The target is a fibronectin type-III domain-containing protein from Amniota.

Target sequence: MSGANSKSLAFTGVLLSCLETILSANTAPDIPVIDQAYSKLSNSITVEWRAVPGATNYMLTAQDGDSFVETIVKSSPGTVTGLKPATLYRITVRSINSGGKSQPSPFRKVKTGGLSKSYVKFCMLL

Starting nanobody, numbered sequentially along the chain: QVKLQQSGGGLVQPGGSLRLSCAASESISLPHYNGWYRQAPGNQRELVATITSRGITTYADSVKGRFTISRDNAKNTVYLQMNNLEPGDTAVYYCNLVIILTPDQLRGYWGQGTQVTVSS

The two are predicted to dock like this:
């Protein structure tokens, strides 16, 4: 159990889950299935999934070995930012409602983009 | 970026004690917390204890009164003092560090794990 300040720090995720559990029949939503996951930029991954009935939020997790980033979003598609370039991530999505948080989706492997060869070549010509 | 280096652990008799350490490669100025988790063969990784950057602690019911989590900010190190160890405490112990970037975004890191074996 966290103290008062820890309650503030975890407010969005933990408190939301607790309140919705009290109001619902105590049933977490179904596990999402990722339709597509891809990287448009070197430091982010965008994930698409079909909406899960009864979910109020989703948690996206991008894991790279011993580090991870988690982001809460309201709907698909969602984007995880702050990622390393040219790095392979395992991506999962969990659905969230007042009844709790689902188990993670089957993961997808997505490698973030690297620096453009054109950009590097341009810098070298200067 | 942040690396967590674990130490401590090993083989101990029931009723014995061990102290686990988890040293971070740098200090963290953002709001953050550390946790100790454990995973026995065939089981899911389970939470054991947490400590916030402000020193607020929590414990799993199974370890209350026997385990103590603490922090030395000068060394960027978190400890788990484990007393009165039981065979059921046998597991690989992992520390983590979770940094609060925004209300909706976390960045986390795991240590490499250390084996604790309580032999009968």
């Amino acid at each position: 159990m966290s103290g008062a300040n820890s309650k503030s720090l975890a407010f969005t995720g933990v408190l939301l889950s607790c309140l919705e559990t009290i109001l619902s029949a105590n049933t977490a939503p179904d596990i999402p299935v990722i339709d597509q996951a891809y990287s448009k930029l070197s430091n982010s991954i965008t994930v698409e999934w079909r909406a899960v009935p009864g979910a109020t939020n989703y948690m996206l997790t991008a894991q790279d070995g011993d580090s991870f980033v988690e982001t809460i979003v309201k709907s698909s598609p969602g984007t995880v930012t702050g990622l390393k370039p040219a790095t392979l991530y395992r991506i999962t999505v969990r659905s969230i409602n007042s009844g709790g948080k689902s188990q993670p989706s089957p993961f997808r492997k997505v490698k973030t983009g690297g620096l453009s060869k054109s950009y590097v070549k341009f810098c070298m010509l200067l | 970026q942040v690396k967590l280096q674990q130490s401590g652990g090993g083989l101990v008799q029931p009723g014995g004690s061990l102290r686990l350490s988890c040293a971070a490669s740098e200090s963290i100025s953002l709001p953050h917390y550390n946790g100790w988790y454990r995973q026995a063969p065939g089981n899911q990784r389970e939470l054991v204890a947490t400590i916030t950057s402000r020193g607020i602690t929590t414990y799993a019911d199974s370890v209350k009164g026997r385990f103590t989590i603490s922090r030395d900010n000068a060394k960027n190190t978190v400890y788990l003092q484990m007393n009165n160890l039981e065979p059921g405490d046998t597991a690989v112990y992992y520390c983590n560090l979770v940094i609060i970037l925004t209300p909706d975004q976390l960045r986390g890191y795991w240590g490499q794990g250390t084996q604790v074996t309580v032999s009968s």

Every structure and every effect on binding here comes from computational prediction, and none is measured.

## Mutant 1: Asp104→Tyr + Gly108→Ser

In the binder's CDR3 loop, Asp104 and Gly108 hydrogen-bond backbone to backbone with target Ile72 and Phe68, respectively. Do these swaps weaken predicted binding?

Result: Yes, greatly. No reliable binding pose emerges. The pairing with this target strand may be disrupted, though either swap could be responsible.

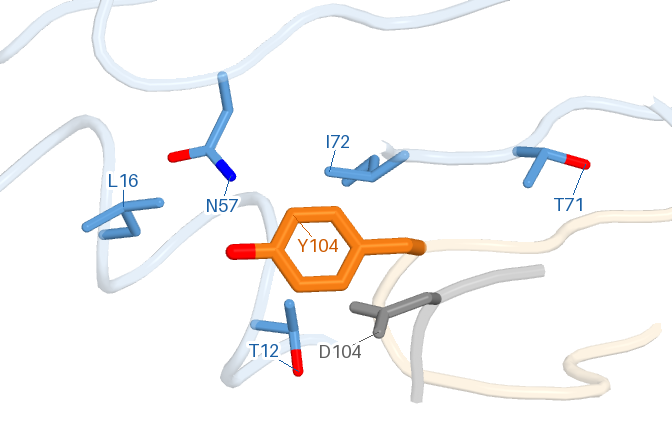
Asp104→Tyr overlaid on the earlier pose, with the old side chain gray, the new one orange, and target residues including Thr71 and Ile72 blue. Only one of the repeated predictions is pictured each time, with dashes for its possible hydrogen bonds; only those that persist from model to model count as bonds in the text.

## Mutant 2: Arg54→Gly + Ile100→Val

Neither Arg54 in the binder's CDR2 nor Ile100 in CDR3 touches the target consistently. Would you agree that this mutant binds better than the running best?

Result: Disagree; predicted binding is about equal. The binder shifts, but neither new residue finds a lasting contact, which may explain the tolerance.

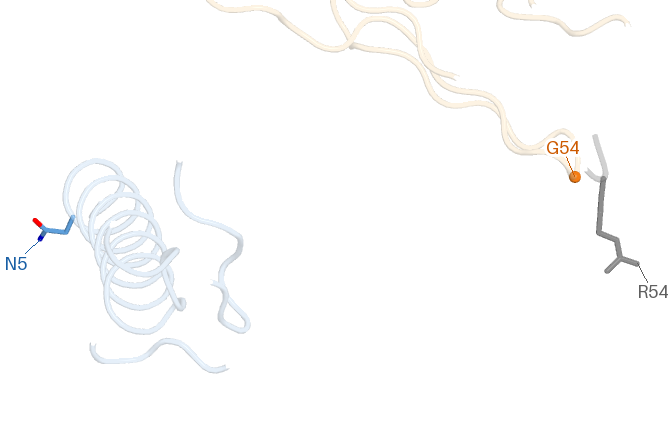
Arg54→Gly with target Asn5.

## Mutant 3: Asp104→Gly

This swap removes the side chain from the binder residue paired with target Ile72. Is it beneficial, detrimental or neutral?

Result: Neutral for predicted binding. Glycine keeps the backbone bond despite a shifted pose, suggesting that aspartate's side chain is dispensable.

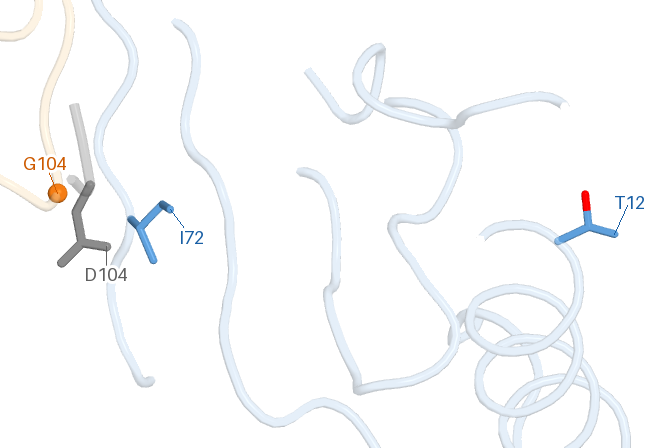
Asp104→Gly with target Thr12 and Ile72.

## Mutant 4: Thr52→Asn + Gln105→Asn

Binder Thr52, in CDR2, has no regular target partner. Gln105, in CDR3, rests against target Val69 and hydrogen-bonds to the side chain and backbone of Thr81. How does binding respond?

Result: Unfavourably; predicted binding suffers badly. The binder cannot be placed with confidence. Asparagine at 105 may fit poorly beside target Thr81, but its effect is not isolated.

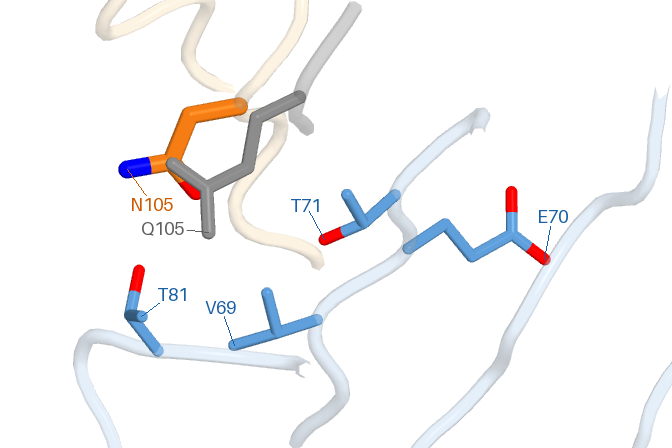
Gln105→Asn overlaid on the earlier pose, with target Val69 and Thr81.

## Mutant 5: Arg54→Ser + Tyr109→His

Binder Arg54 lacks a stable contact, while Tyr109 in CDR3 leans on target Ser67. Is this mutant worse at binding than the running best?

Result: No, it is predicted to be better, and replaces the starting design as the running best. The pose adjusts and His109 hydrogen-bonds to Ser67, while Ser54 gains no partner. Histidine's ring nitrogens plausibly suit the serine hydroxyl, although either swap may contribute.

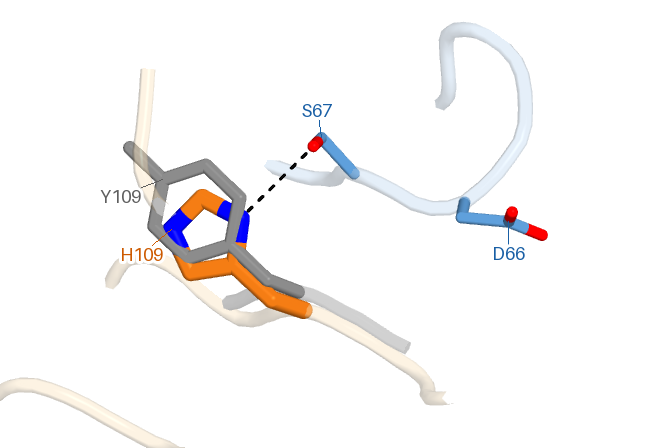
Tyr109→His with target Asp66 and Ser67.

## Mutant 6: Gln105→Lys

Binder Gln105 now touches target Val69 and hydrogen-bonds to Thr71 and the Thr81 backbone. Does lysine make a weaker binder?

Result: Yes, a much weaker one in the prediction. In a shifted pose, lysine trades the Thr71 bond for one to Thr81's side chain and keeps the rest. Such similar contacts do not explain the loss; the added charge may be costly here.

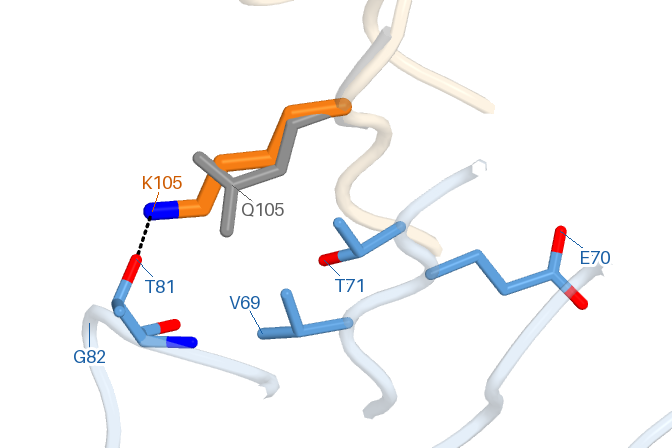
Gln105→Lys with target Val69, Thr71 and Thr81.

## Mutant 7: Arg107→Ser

Arg107, in CDR3, lies against target Val69 and hydrogen-bonds to the Gly82 backbone. Serine improves on the running best: agree or disagree?

Result: Disagree; modelled binding is far worse. No convincing pose remains, perhaps because serine is too short to replace arginine's contacts.

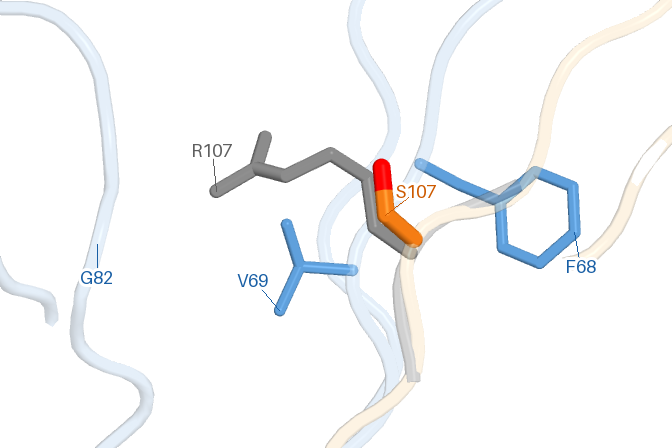
Arg107→Ser overlaid on the earlier pose, with target Val69 and Gly82.

## Mutant 8: Arg107→Ser + Gly108→Ser

Binder Arg107 reaches target Val69 and Gly82, and Gly108 pairs with target Phe68. Which label fits this double swap: beneficial, detrimental or neutral?

Result: Strongly detrimental to predicted binding. The pose is again uncertain. Ser107 alone is already damaging, so this says little about Ser108.

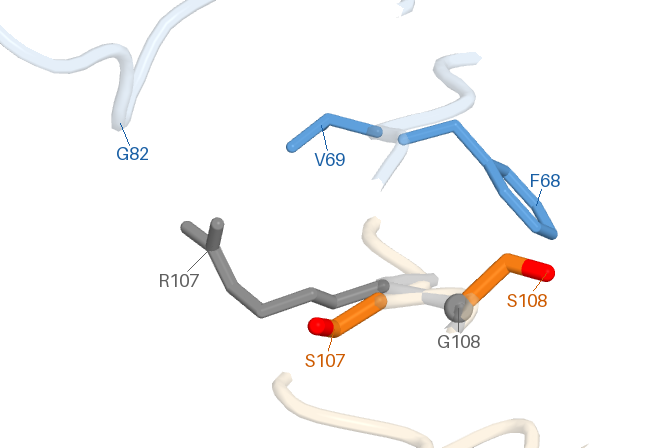
Arg107→Ser + Gly108→Ser overlaid on the earlier pose, with target Phe68, Val69 and Gly82.

## Mutant 9: Gly108→Leu + His109→Val

Binder Gly108 bonds to the backbone of target Phe68, and His109 to target Ser67. What do hydrophobic replacements do to binding?

Result: Computed binding suffers heavily. There is no dependable pose. Valine's side chain cannot hydrogen-bond and leucine adds bulk, so both could hurt.

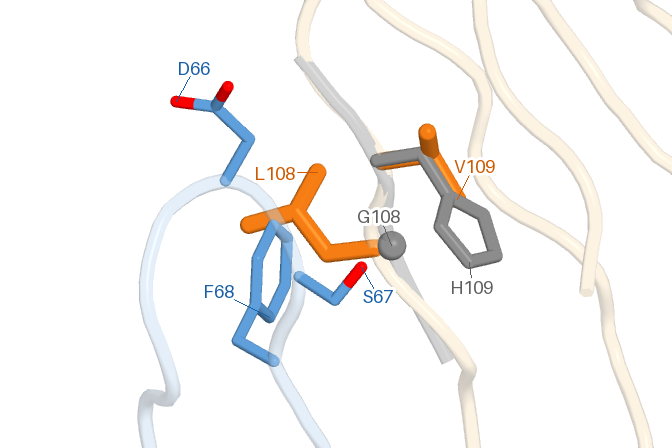
Gly108→Leu + His109→Val overlaid on the earlier pose, with target Ser67 and Phe68.

## Mutant 10: Leu106→Ile + Gly108→Val

Leu106, in CDR3, touches target Phe68 and Glu70 and pairs with the Glu70 backbone. Binder Gly108 pairs with Phe68. Is this mutant worse than the running best?

Result: Yes, its predicted binding is far worse. Its placement is unresolved. Both new side chains branch close to the backbone and might crowd the paired strands.

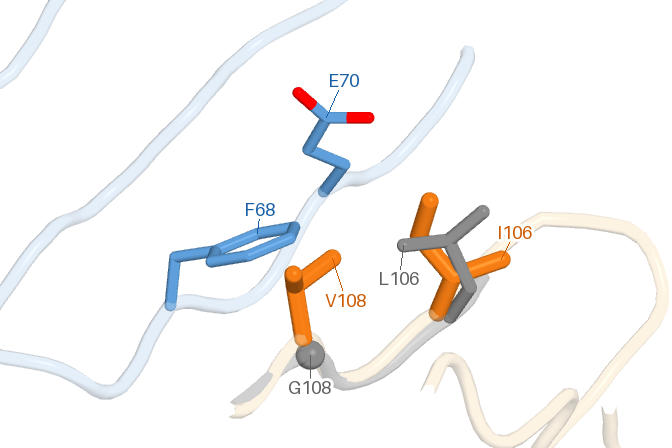
Leu106→Ile + Gly108→Val overlaid on the earlier pose, with target Phe68 and Glu70.

## Mutant 11: Asp104→Ser + Gly108→Leu

These binder positions hold target Ile72 and Phe68 through backbone bonds. Do the swaps loosen the binder's grip?

Result: Yes, it is expected to be much weaker. No clear pose emerges. Since position 104 tolerates glycine, leucine is the likelier cause.

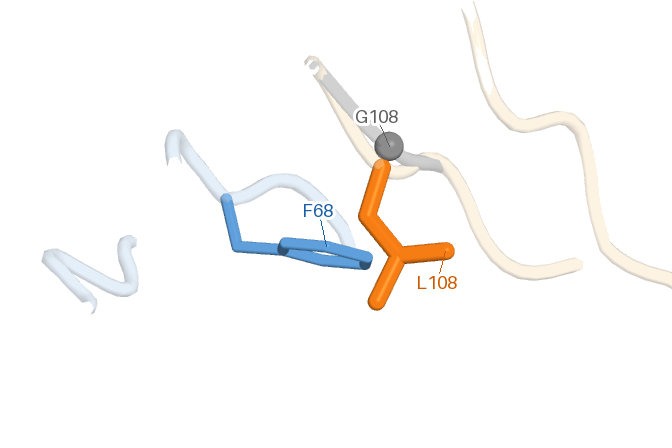
Gly108→Leu from this pair, overlaid on the earlier pose with target Phe68.

## Mutant 12: Gly108→Leu

Here only binder Gly108, the backbone partner of target Phe68, changes. Would you agree that leucine improves binding?

Result: Disagree; predicted binding falls sharply. Leucine alone is enough to leave the pose uncertain. Glycine's small size or backbone freedom probably helps the loop settle against the target.

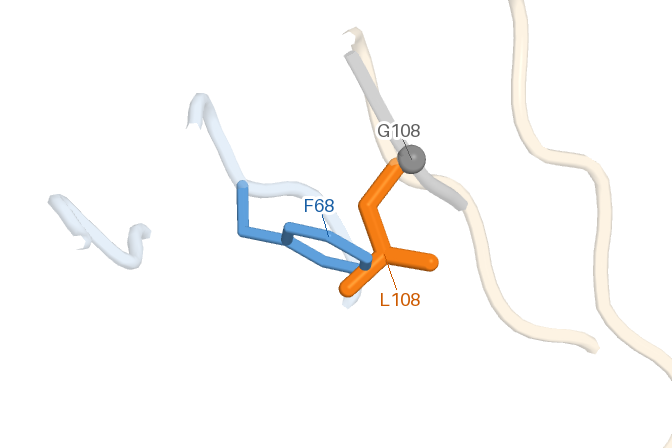
Gly108→Leu overlaid on the earlier pose, with target Phe68.

## Mutant 13: Asp104→Ser + Gly108→Ile

The binder's backbone partners for target Ile72 and Phe68 change again, now with isoleucine at 108. Beneficial, detrimental or neutral?

Result: Highly detrimental to modelled binding. The binder has no trustworthy pose, consistent with a cost for bulk at 108, though Ser104 is not tested alone.

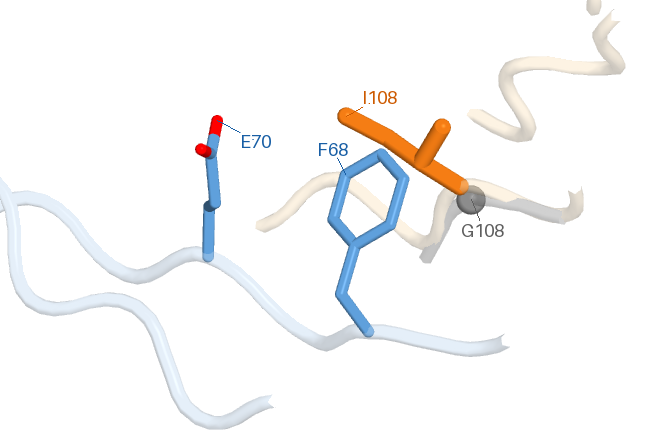
Gly108→Ile overlaid on the earlier pose, with target Phe68 and Glu70.

## Mutant 14: Ile100→Pro + Asp104→Asn

Binder Ile100 makes no persistent contact, while Asp104 pairs with target Ile72. How would you characterise the effect on binding?

Result: Favourable; predicted binding improves, and both swaps join the running best. Asn104 keeps the backbone bond, Pro100 gains no contact, and binder Arg107 loses its bond to target Gly82. These contacts do not explain the gain. Proline may stiffen the loop, or removing a negative charge may help.

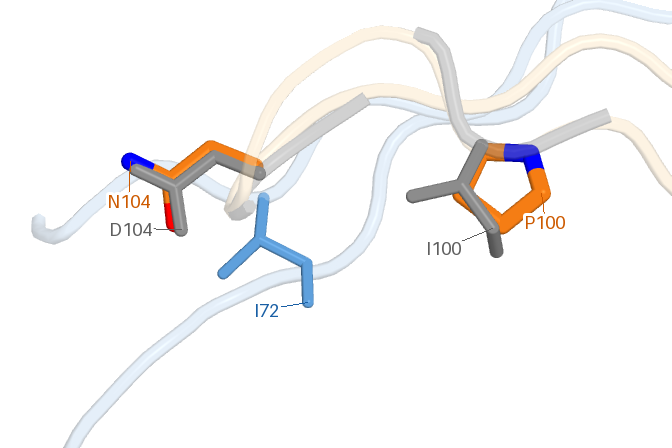
Ile100→Pro + Asp104→Asn with target Ile72.

## Mutant 15: Leu106→Arg

Binder Leu106 sits against target Phe68 and Glu70, bonding to the latter's backbone. Is the arginine mutant a worse binder than the running best?

Result: No, it is predicted to be better, and becomes the running best. Arg106 gives up Phe68 but keeps the Glu70 contacts and adds a salt bridge to it. That attraction likely outweighs the nearby positive charge of target Lys101. Binder Asn104 also nestles against target Ile72, while Gln105 loses its bond to target Thr71.

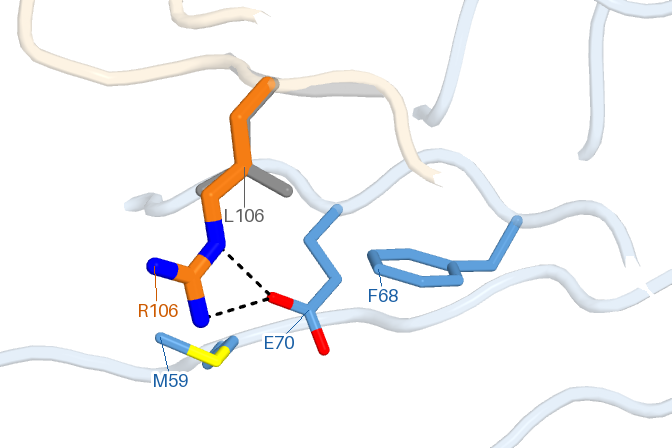
Leu106→Arg with target Met59, Phe68 and Glu70.

## Mutant 16: Arg107→Phe + Gly108→Leu

Binder Arg107 now only grazes target Phe68 and Val69, and Gly108 still pairs with Phe68. Do these swaps weaken binding?

Result: Yes, predicted binding is weaker. Yet Leu108 keeps the backbone bond and touches target Phe68 and Glu70, while Phe107 meets target Ser67. Among other changes, binder Gln44 stops resting on target Gln103. Leucine can therefore fit in this setting, perhaps with some strain, but the contacts do not single out a cause.

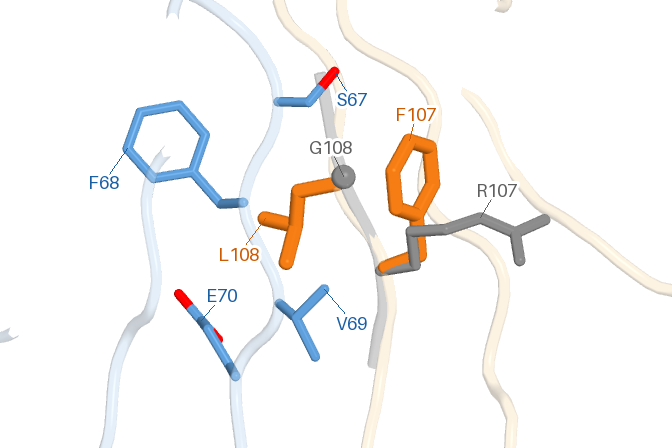
Arg107→Phe + Gly108→Leu with target Ser67, Phe68 and Glu70.

## Mutant 17: Gln105→Ser

Binder Gln105 touches target Val69 and hydrogen-bonds to Thr81. Serine makes a better binder: agree or disagree?

Result: Disagree; computed binding is about equal, so the running best stands. Ser105 rests against target Thr71 instead, and binder Arg107 regains its packing with target Val69, possibly offsetting the lost contacts.

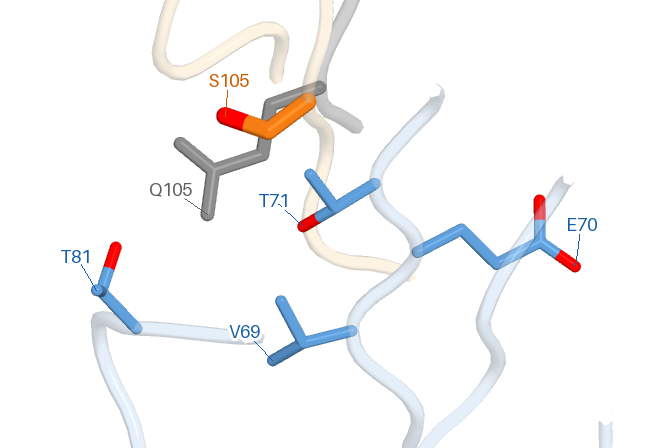
Gln105→Ser with target Val69, Thr71 and Thr81.

## What this target wants

The best design is mutant 15, carrying Arg54→Ser + Ile100→Pro + Asp104→Asn + Leu106→Arg + Tyr109→His. It has a confidently modelled interface and is predicted to bind far better than the start.

Final sequence: QVKLQQSGGGLVQPGGSLRLSCAASESISLPHYNGWYRQAPGNQRELVATITSSGITTYADSVKGRFTISRDNAKNTVYLQMNNLEPGDTAVYYCNLVIPLTPNQRRGHWGQGTQVTVSS

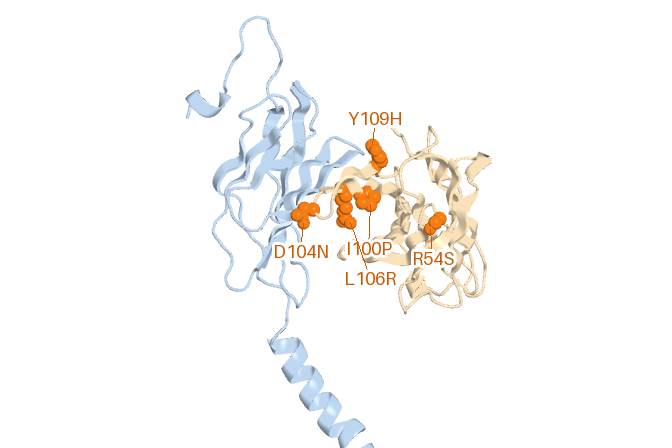
The final complex, with the target pale blue, the binder pale orange, and side chains that differ from the start as orange spheres.

The predictions favor a binder that runs alongside an exposed target strand, with positions 104, 106, 108 and 110 bonded backbone to backbone with target Ile72, Glu70, Phe68 and Asp66. From the binder's framework, Trp110 covers Phe68, Gln1 bonds to target Ser67 and Lys84, and Gln44 to target Gln103.

Along that stretch, they favor arginine at 106 to meet target Glu70 and glycine at 108. Histidine at 109, a hydrogen-bond partner for target Ser67, is favored together with Ser54, as is uncharged Asn104 together with Pro100. Position 105 accepts glutamine or serine.

They argue against lysine at 105, against serine at 107 while arginine there still reaches the target, and against replacing Gly108: every mutant with a side chain there is predicted to bind worse, although only leucine is tested alone.